# Substitutions in a nanobody against a DUF2188 domain

A surface that mixes oily and charged side chains poses two problems for a binder. Its nonpolar groups must be covered closely enough to exclude water, while any polar group buried along with them needs a new partner. The site considered here, on a DUF2188 domain-containing protein from Ectothiorhodospiraceae, is such a surface: a helix bearing leucine and tyrosine lies beside strands that carry both acidic and basic residues.

Target sequence: MQARRRPFPCPVIELVQHRMGWEISYYDAHGHVKHLASAKSEPGALRVARQVAELYGYQGEVIIRSATGTYKIRI

Starting nanobody (VHH, 122 residues): QVQLVESGGGVVQAGGSLRLSCAASGSNVRIVVMAWYRQAPGNVRRLVAAINGRGTTTNYEDSVRGRFTISRDNAENTVSLQMNSLKPEDTAIYYCNVDWKRGPSSPLEDSWGQGTQVTVSS

This is the structural model for those sequences.
Amino acid sequence: MQARRRPFPCPVIELVQHRMGWEISYYDAHGHVKHLASAKSEPGALRVARQVAELYGYQGEVIIRSATGTYKIRI
Amino acid sequence: QVQLVESGGGVVQAGGSLRLSCAASGSNVRIVVMAWYRQAPGNVRRLVAAINGRGTTTNYEDSVRGRFTISRDNAENTVSLQMNSLKPEDTAIYYCNVDWKRGPSSPLEDSWGQGTQVTVSS
């Protein structure tokens, strides 16, 4: 499996699982990334993603890159 | 185009308090998010707290929730971080970060402060 992420339309919020938890990032319409938060669990990461969406006025789906796969959800 | 001036760092004993302040200056800009990040030696820079431009939404790293409070003074475009119950693991360089726009349809841009050292001794 390639480790490189696929391109995605921006703006977008991305949640990435790593060994010790989750990282939450916001990409603006020009692809500029802000690494805004971390969380210890997926439910925690989703809660933080809702706060990040509110901070930036974001209303789209979030991308979730978990250990078991990549998917999108509306939050 | 947004310049940031940070203040308030220093050395304090564990259990003590510090208040960081960051004043943002610039004309004809809309401030979207103001935030504090920190970086300890050997680690990546991580978000500590953020507040939106209207002051209605905040976000905190779990390790500081309940101990740190981010607040904003709209009249002076100043963001502050009140840090209570400080622990040695809070030792880091703290950076002010501001996301801003020139106009409603303009791209987001950001500015960073130079950083201020916070050292918590046991």

All structures and outcomes below came from computational prediction, and none was tested experimentally. Residues are numbered sequentially along each chain, without an antibody numbering scheme.

In the starting model, the target's helix was met by Val33 of the binder's CDR1 and by Asn52 and Thr57 of CDR2, all lying against target Leu55. The binder's framework faced the strands, where its Arg46 formed a salt bridge with target Glu23 and its Leu47 rested on target Leu36 and Ala37. From CDR3, Asn97, Asp99 and Asp110 gathered around target Lys34. Each variant was made from the working design, the best found up to that point, and was compared with it.

## Variant 1: N52Y

Replacing Asn52 in the binder's CDR2 with tyrosine made predicted binding much weaker. The asparagine had rested against target Leu55, whereas the variant could not be placed on the target with confidence. An aromatic ring can cover a leucine well, but it needs far more room than a small amide, and that room may have been lacking beside the helix.

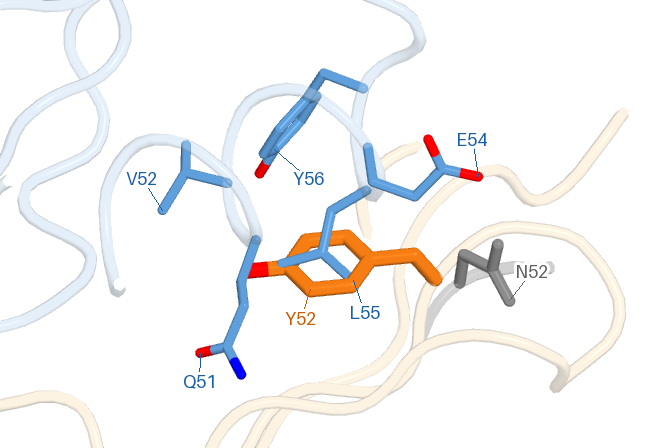
N52Y laid onto the earlier design's pose near target Gln51, Val52, Glu54, Leu55 and Tyr56, with the old side chain in gray, the new one in orange and target residues in blue. Dashes in these pictures mark polar contacts in a single prediction; the text goes by what most predictions agree on, which may be fewer bonds.

## Variant 2: L108F

With phenylalanine in place of Leu108 in CDR3, predicted affinity decreased sharply. The binder's leucine had lain against target Asp28 and Tyr56, and no reliable complex emerged without it. Both side chains are hydrophobic, so shape is the likelier explanation: a flat, rigid ring may not fit where a branched aliphatic group did.

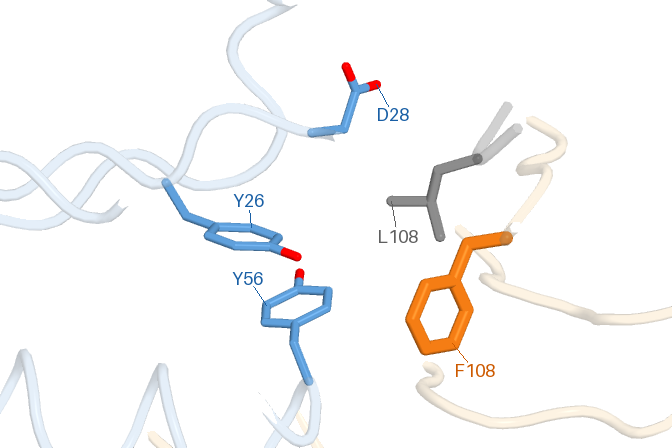
L108F in close-up with target Tyr26, Asp28 and Tyr56.

## Variant 3: V33I

The modelled interaction got stronger when Val33 in CDR1 became isoleucine. Like the valine, binder Ile33 packed against target Leu55 and Tyr56. Isoleucine keeps valine's branching at the β-carbon and adds one carbon, which probably filled this nonpolar patch more completely.

Other contacts shifted too. Binder Glu109 gained a hydrogen bond to target His30, binder Asp110 settled against target Lys34, and binder Asn52 lost its contact with target Leu55. The benefit may therefore have extended beyond the local packing. V33I was carried forward into the working design.

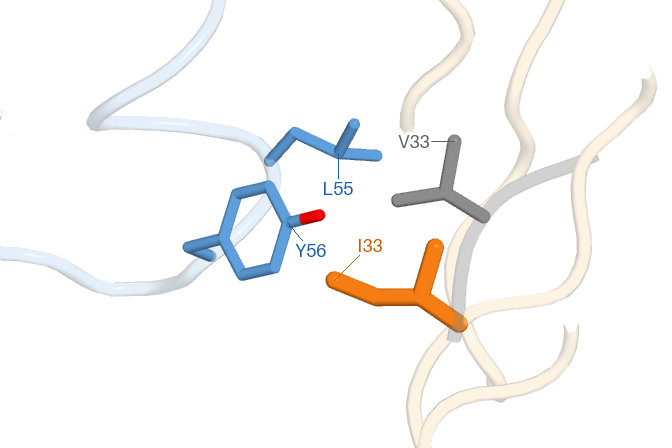
V33I beside target Leu55 and Tyr56.

## Variant 4: T57L

Computed binding went down steeply on changing Thr57 in CDR2 to leucine. The binder's threonine had packed against Glu54 and Leu55 of the target helix, but the variant's position on the target was uncertain. Leucine is a chemically reasonable partner for another leucine, and the contacts do not explain why it fared poorly in this design.

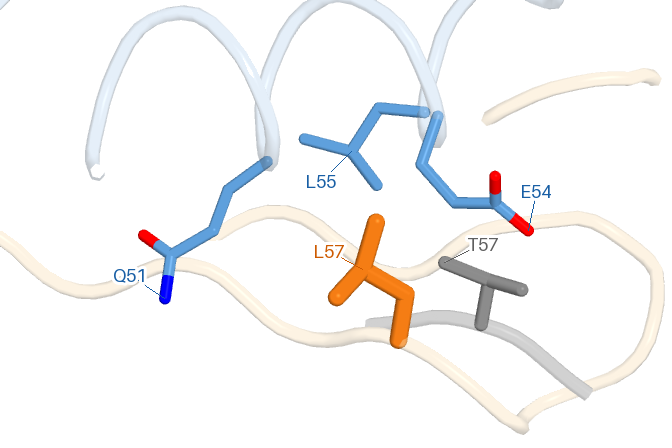
T57L shown with target Gln51, Glu54 and Leu55.

## Variant 5: T57I

Isoleucine at the same binder position also gave much weaker predicted binding. The threonine's contacts with target Glu54 and Leu55 gave way to no dependable arrangement. Since isoleucine shares threonine's β-branching, keeping that feature was evidently not enough. The working design retained Thr57.

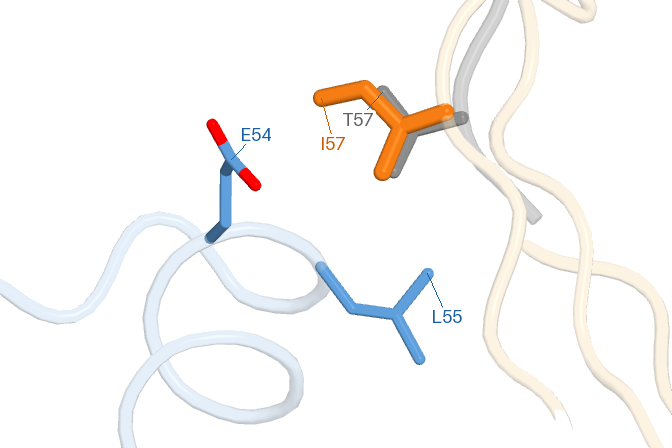
T57I next to target Glu54 and Leu55.

## Variant 6: P107V

Exchanging Pro107 in CDR3 for valine caused a large decrease in predicted affinity. In the working design, this proline only grazed target Ala29, yet the variant had no well-defined binding mode. So little direct contact was at stake that an indirect effect seems likely. Proline restricts the backbone, and it may have held the loop in a shape that presented its neighbors to the target.

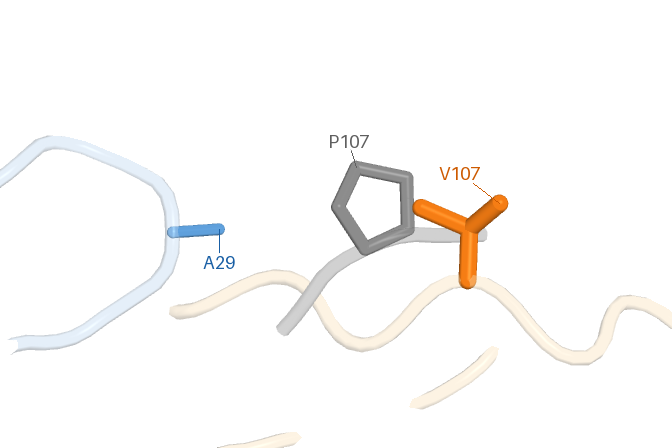
P107V near target Ala29.

## Variant 7: V32R

Arginine in place of Val32 in CDR1 made the modelled interaction much stronger. The valine had made no consistent contact with the target, whereas binder Arg32 formed a hydrogen bond to the backbone of target Tyr56. Arginine is long and ends in a group rich in hydrogen-bond donors, which suits it to reaching an exposed backbone carbonyl. This new bond plausibly anchored CDR1 to the helix.

The rest of the interface adjusted. Binder Arg46 gained packing against target Ala37, while binder Thr57 lost its contact with target Glu54. Target Lys34 lost both its hydrogen bond with binder Asn97 and its salt bridge with binder Asp99. The large net gain shows why a list of contacts cannot simply be added up. The working design became V32R/V33I.

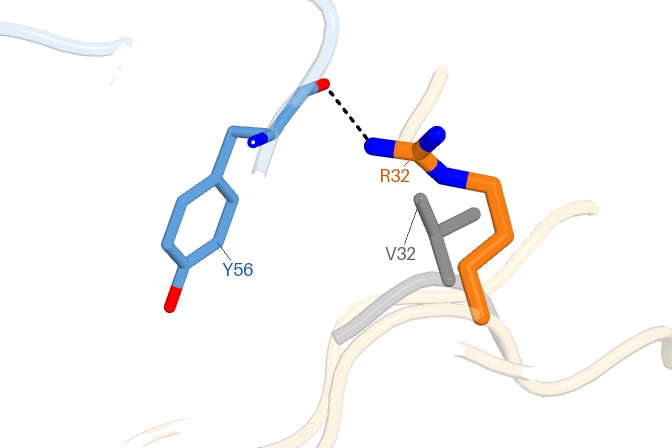
V32R alongside target Tyr56.

## Variant 8: D99Y

Predicted binding was far weaker with tyrosine substituted for Asp99 in CDR3. By this stage the binder's aspartate made only glancing contact with target Tyr56, but its replacement left the complex without a trustworthy model. The substitution removed a negative charge and added a bulky ring, and this variant alone could not separate the two effects.

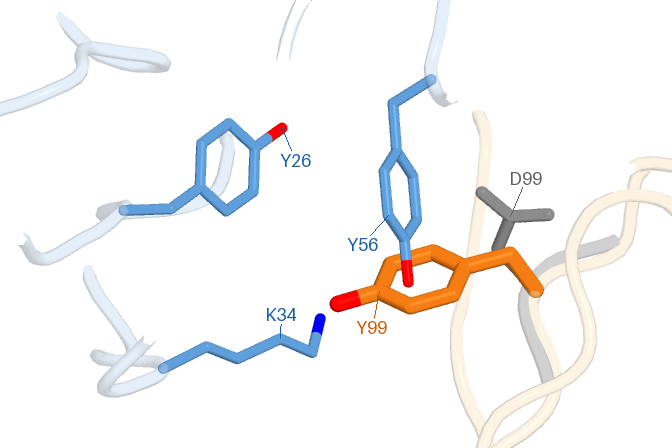
D99Y laid onto the earlier design's pose, with target Tyr26, Lys34 and Tyr56.

## Variant 9: A50M

When Ala50 in CDR2 was changed to methionine, computed binding fell markedly. The binder's alanine had sat just within reach of target Leu55 and Tyr56, while the variant found no convincing placement. A light contact need not indicate an empty pocket, and even a flexible methionine may have been too large for the space.

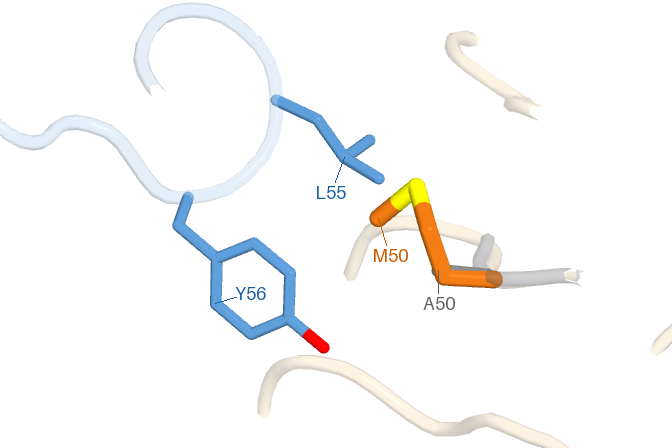
A50M laid onto the earlier design's pose beside target Leu55 and Tyr56.

## Variant 10: D99S

Serine at binder position 99 greatly decreased predicted affinity. The aspartate's slight contact with target Tyr56 was again replaced by an uncertain complex. Because a small residue fared badly as well as a large one, crowding cannot account for both results. Each removed the carboxylate, which may have supported the CDR3 conformation or offered a favorable charge near target Lys34 even without a salt bridge.

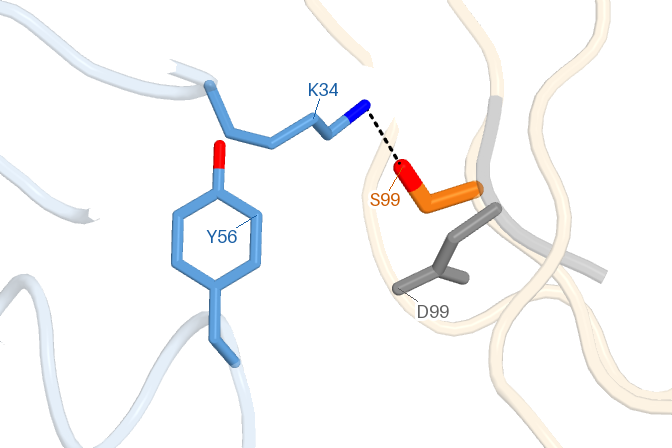
D99S shown with target Lys34 and Tyr56.

## Variant 11: A50I

The modelled interaction weakened greatly with isoleucine in place of binder Ala50. The alanine had brushed target Leu55 and Tyr56, and the variant could not be docked reliably. Flexible methionine and branched isoleucine had now given the same outcome, which suggests that this position was limited by volume, however well a hydrophobic group matched the target's chemistry.

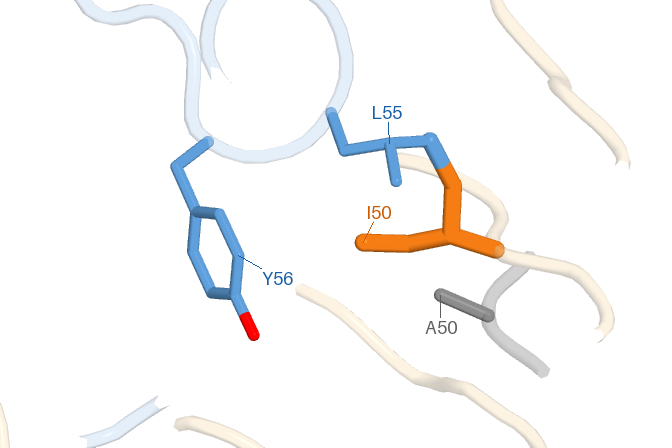
A50I in close-up with target Leu55 and Tyr56.

## Variant 12: N59S

Shortening Asn59 in CDR2 to serine sent computed binding sharply down. The binder's asparagine had lightly touched Gln51, Val52 and Leu55 on the target helix, and the serine variant settled into no clear orientation. Serine is also polar but has less reach and lacks the amide. Such faint contacts do not by themselves explain the size of the loss.

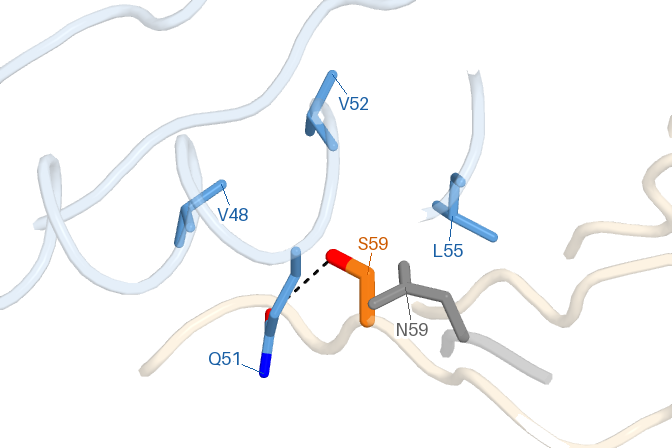
N59S near target Val48, Gln51, Val52 and Leu55.

## Variant 13: T57L

Leucine was again substituted for binder Thr57, now in the V32R/V33I design, and predicted affinity increased. The threonine in this background packed only against target Leu55. Leu57 kept that contact and also reached target Glu54, probably laying its longer nonpolar side chain along the aliphatic part of the glutamate.

The same substitution had been strongly unfavorable in variant 4, and the two backgrounds differed only by V32R. Arg32 may have shifted or steadied the binder so that leucine could be accommodated. The effect of a substitution can thus depend on the rest of the sequence. The working design became V32R/V33I/T57L.

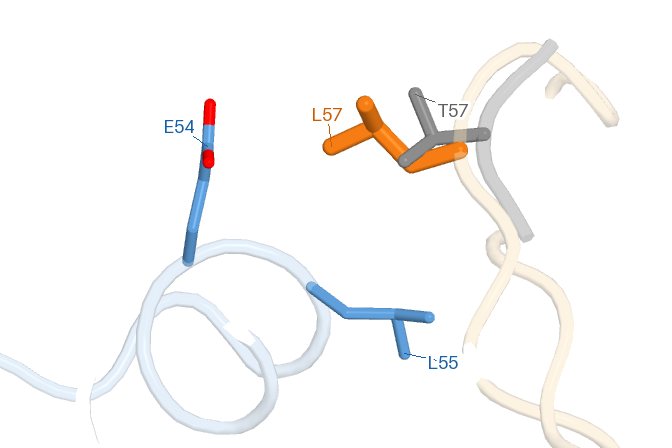
T57L against target Glu54 and Leu55.

## Variant 14: L57G

Glycine in place of binder Leu57 left predicted binding much weaker. The side chain that had covered target Glu54 and Leu55 was gone, and no credible complex was obtained. This fits a packing role for leucine in the Arg32 background, although glycine's extra backbone freedom could also have loosened CDR2.

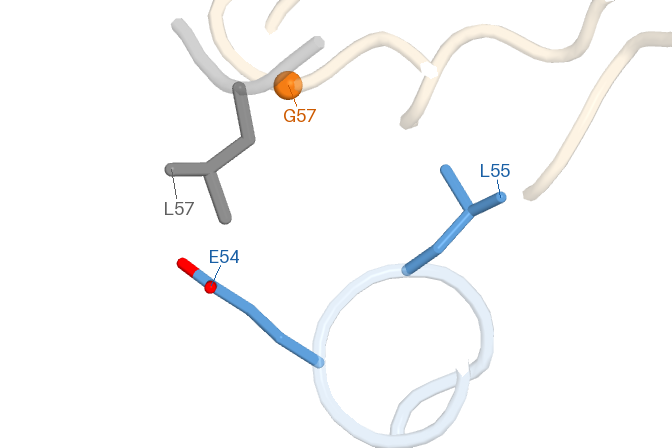
L57G shown with target Glu54 and Leu55.

## Variant 15: R32S

Changing Arg32 in CDR1 to serine brought a large drop in computed binding. The binder's arginine had hydrogen-bonded to the backbone of target Tyr56, and the variant's placement was unresolved. Serine can donate a hydrogen bond but probably could not span the distance. Together with the earlier valine, it suggests that this position needed arginine's reach, and perhaps its charge.

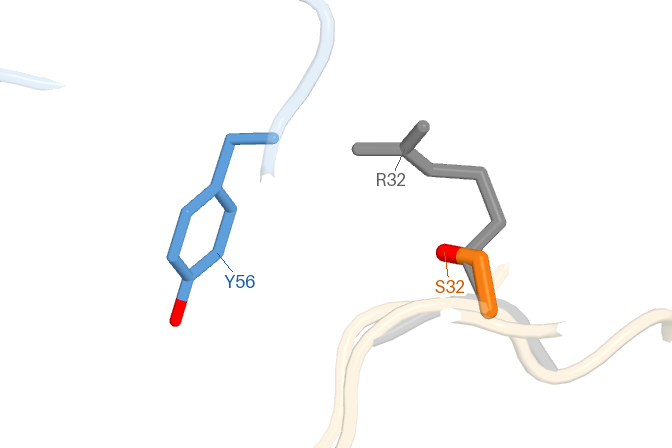
R32S laid onto the earlier design's pose near target Tyr56.

## Variant 16: D110Q

Predicted affinity decreased greatly when Asp110 in CDR3 became glutamine. The binder's aspartate had formed a salt bridge with target Lys34 while lying close to the like charge of target Asp28. A neutral amide would relieve that repulsion but also give up the ion pair, and the variant yielded no secure model of the complex. The attraction to the lysine apparently mattered more, though glutamine's extra length may have contributed.

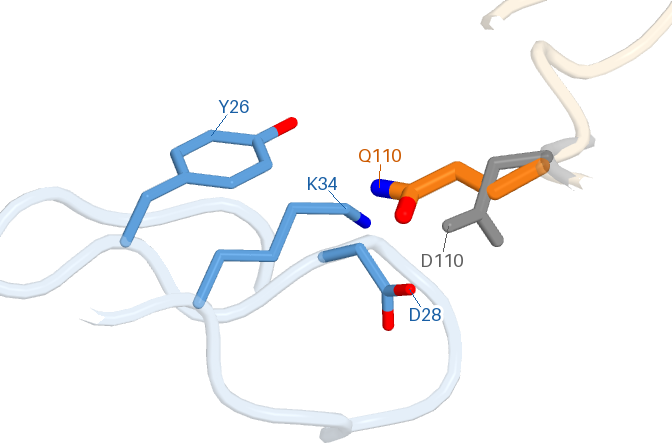
D110Q laid onto the earlier design's pose, with target Tyr26, Asp28 and Lys34.

## Variant 17: A35I

With isoleucine replacing Ala35 in CDR1, the modelled interaction became far weaker. The binder's alanine had made marginal contact with target Tyr56, and the variant adopted no dependable pose. As at binder position 50, a larger side chain may have crowded the interface or disturbed the nanobody's own packing.

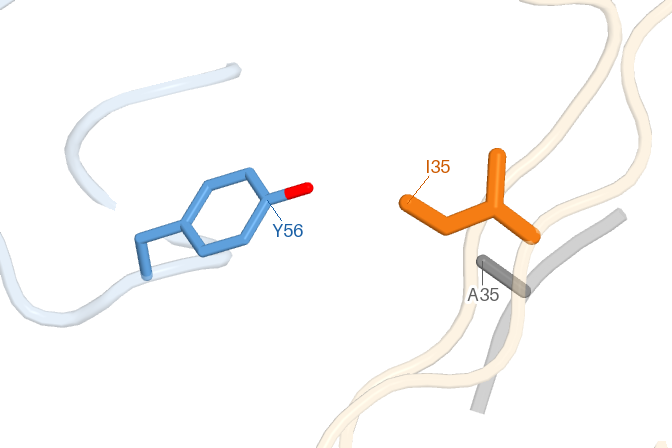
A35I beside target Tyr56.

## Variant 18: N59D

Substituting aspartate for binder Asn59 lowered computed binding substantially. The light contacts with target Gln51, Val52 and Leu55 gave way to an ill-defined complex. Aspartate nearly matches asparagine in shape, but it carries a charge and lacks the amide's hydrogen-bond donor. Since serine also fared poorly, the amide itself may have mattered, in a way the contacts did not reveal.

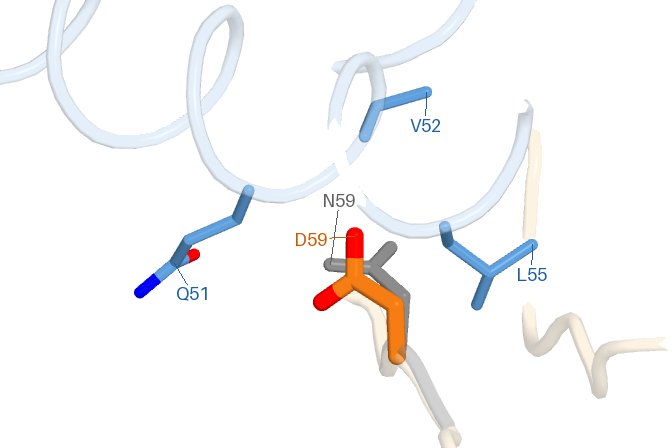
N59D laid onto the earlier design's pose near target Gln51, Val52 and Leu55.

## The V32R/V33I/T57L design

The best design overall was V32R/V33I/T57L. Its predicted binding was much stronger than that of the starting nanobody, and its interface was modelled with confidence.

Final sequence: QVQLVESGGGVVQAGGSLRLSCAASGSNVRIRIMAWYRQAPGNVRRLVAAINGRGTLTNYEDSVRGRFTISRDNAENTVSLQMNSLKPEDTAIYYCNVDWKRGPSSPLEDSWGQGTQVTVSS

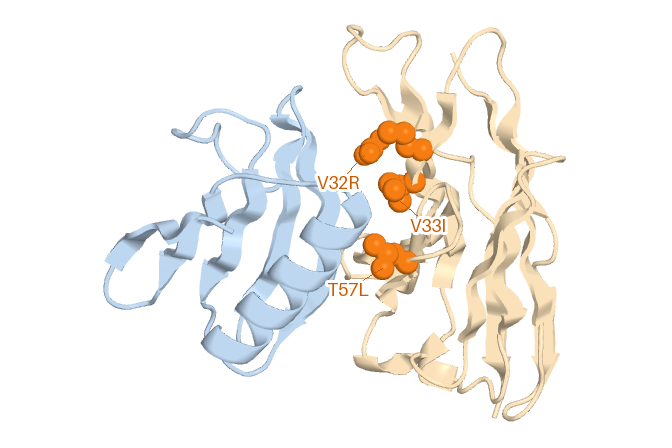
The whole final complex, with the target in pale blue, the binder in pale orange and the side chains that differ from the start as orange spheres.

## What the target asks of a binder

On the target helix, the predictions favor closely fitted aliphatic packing together with a long hydrogen-bond donor. Binder Ile33 covered target Leu55 and Tyr56, binder Ala50 packed against target Leu55, and binder Arg32 reached the backbone of target Tyr56. Leucine at binder position 57 covered target Glu54 and Leu55, but was favored only once Arg32 was present.

Along the strands and the adjoining loop, the predictions favor keeping complementary polar groups. Binder Asp110 paired with target Lys34, binder Arg46 with target Glu23, and binder Glu109 with target His30. The binder's framework added packing, with Tyr37 and Trp112 against target Lys34, Val44 against target His35, and Leu47 against target Leu36. Binder Leu47 also made a backbone hydrogen bond with target His35. These framework positions and Glu109 were not varied, so their importance is inferred from the model alone.

The predictions disfavor enlarging the binder's Ala35 or Ala50, placing aromatic rings at its positions 52 or 108, stripping the side chains from Arg32 or Leu57, and neutralizing Asp99 or Asp110. They also favor retaining binder Asn59 and Pro107, which, like Asp99, touched the target only lightly yet tolerated none of the replacements tried.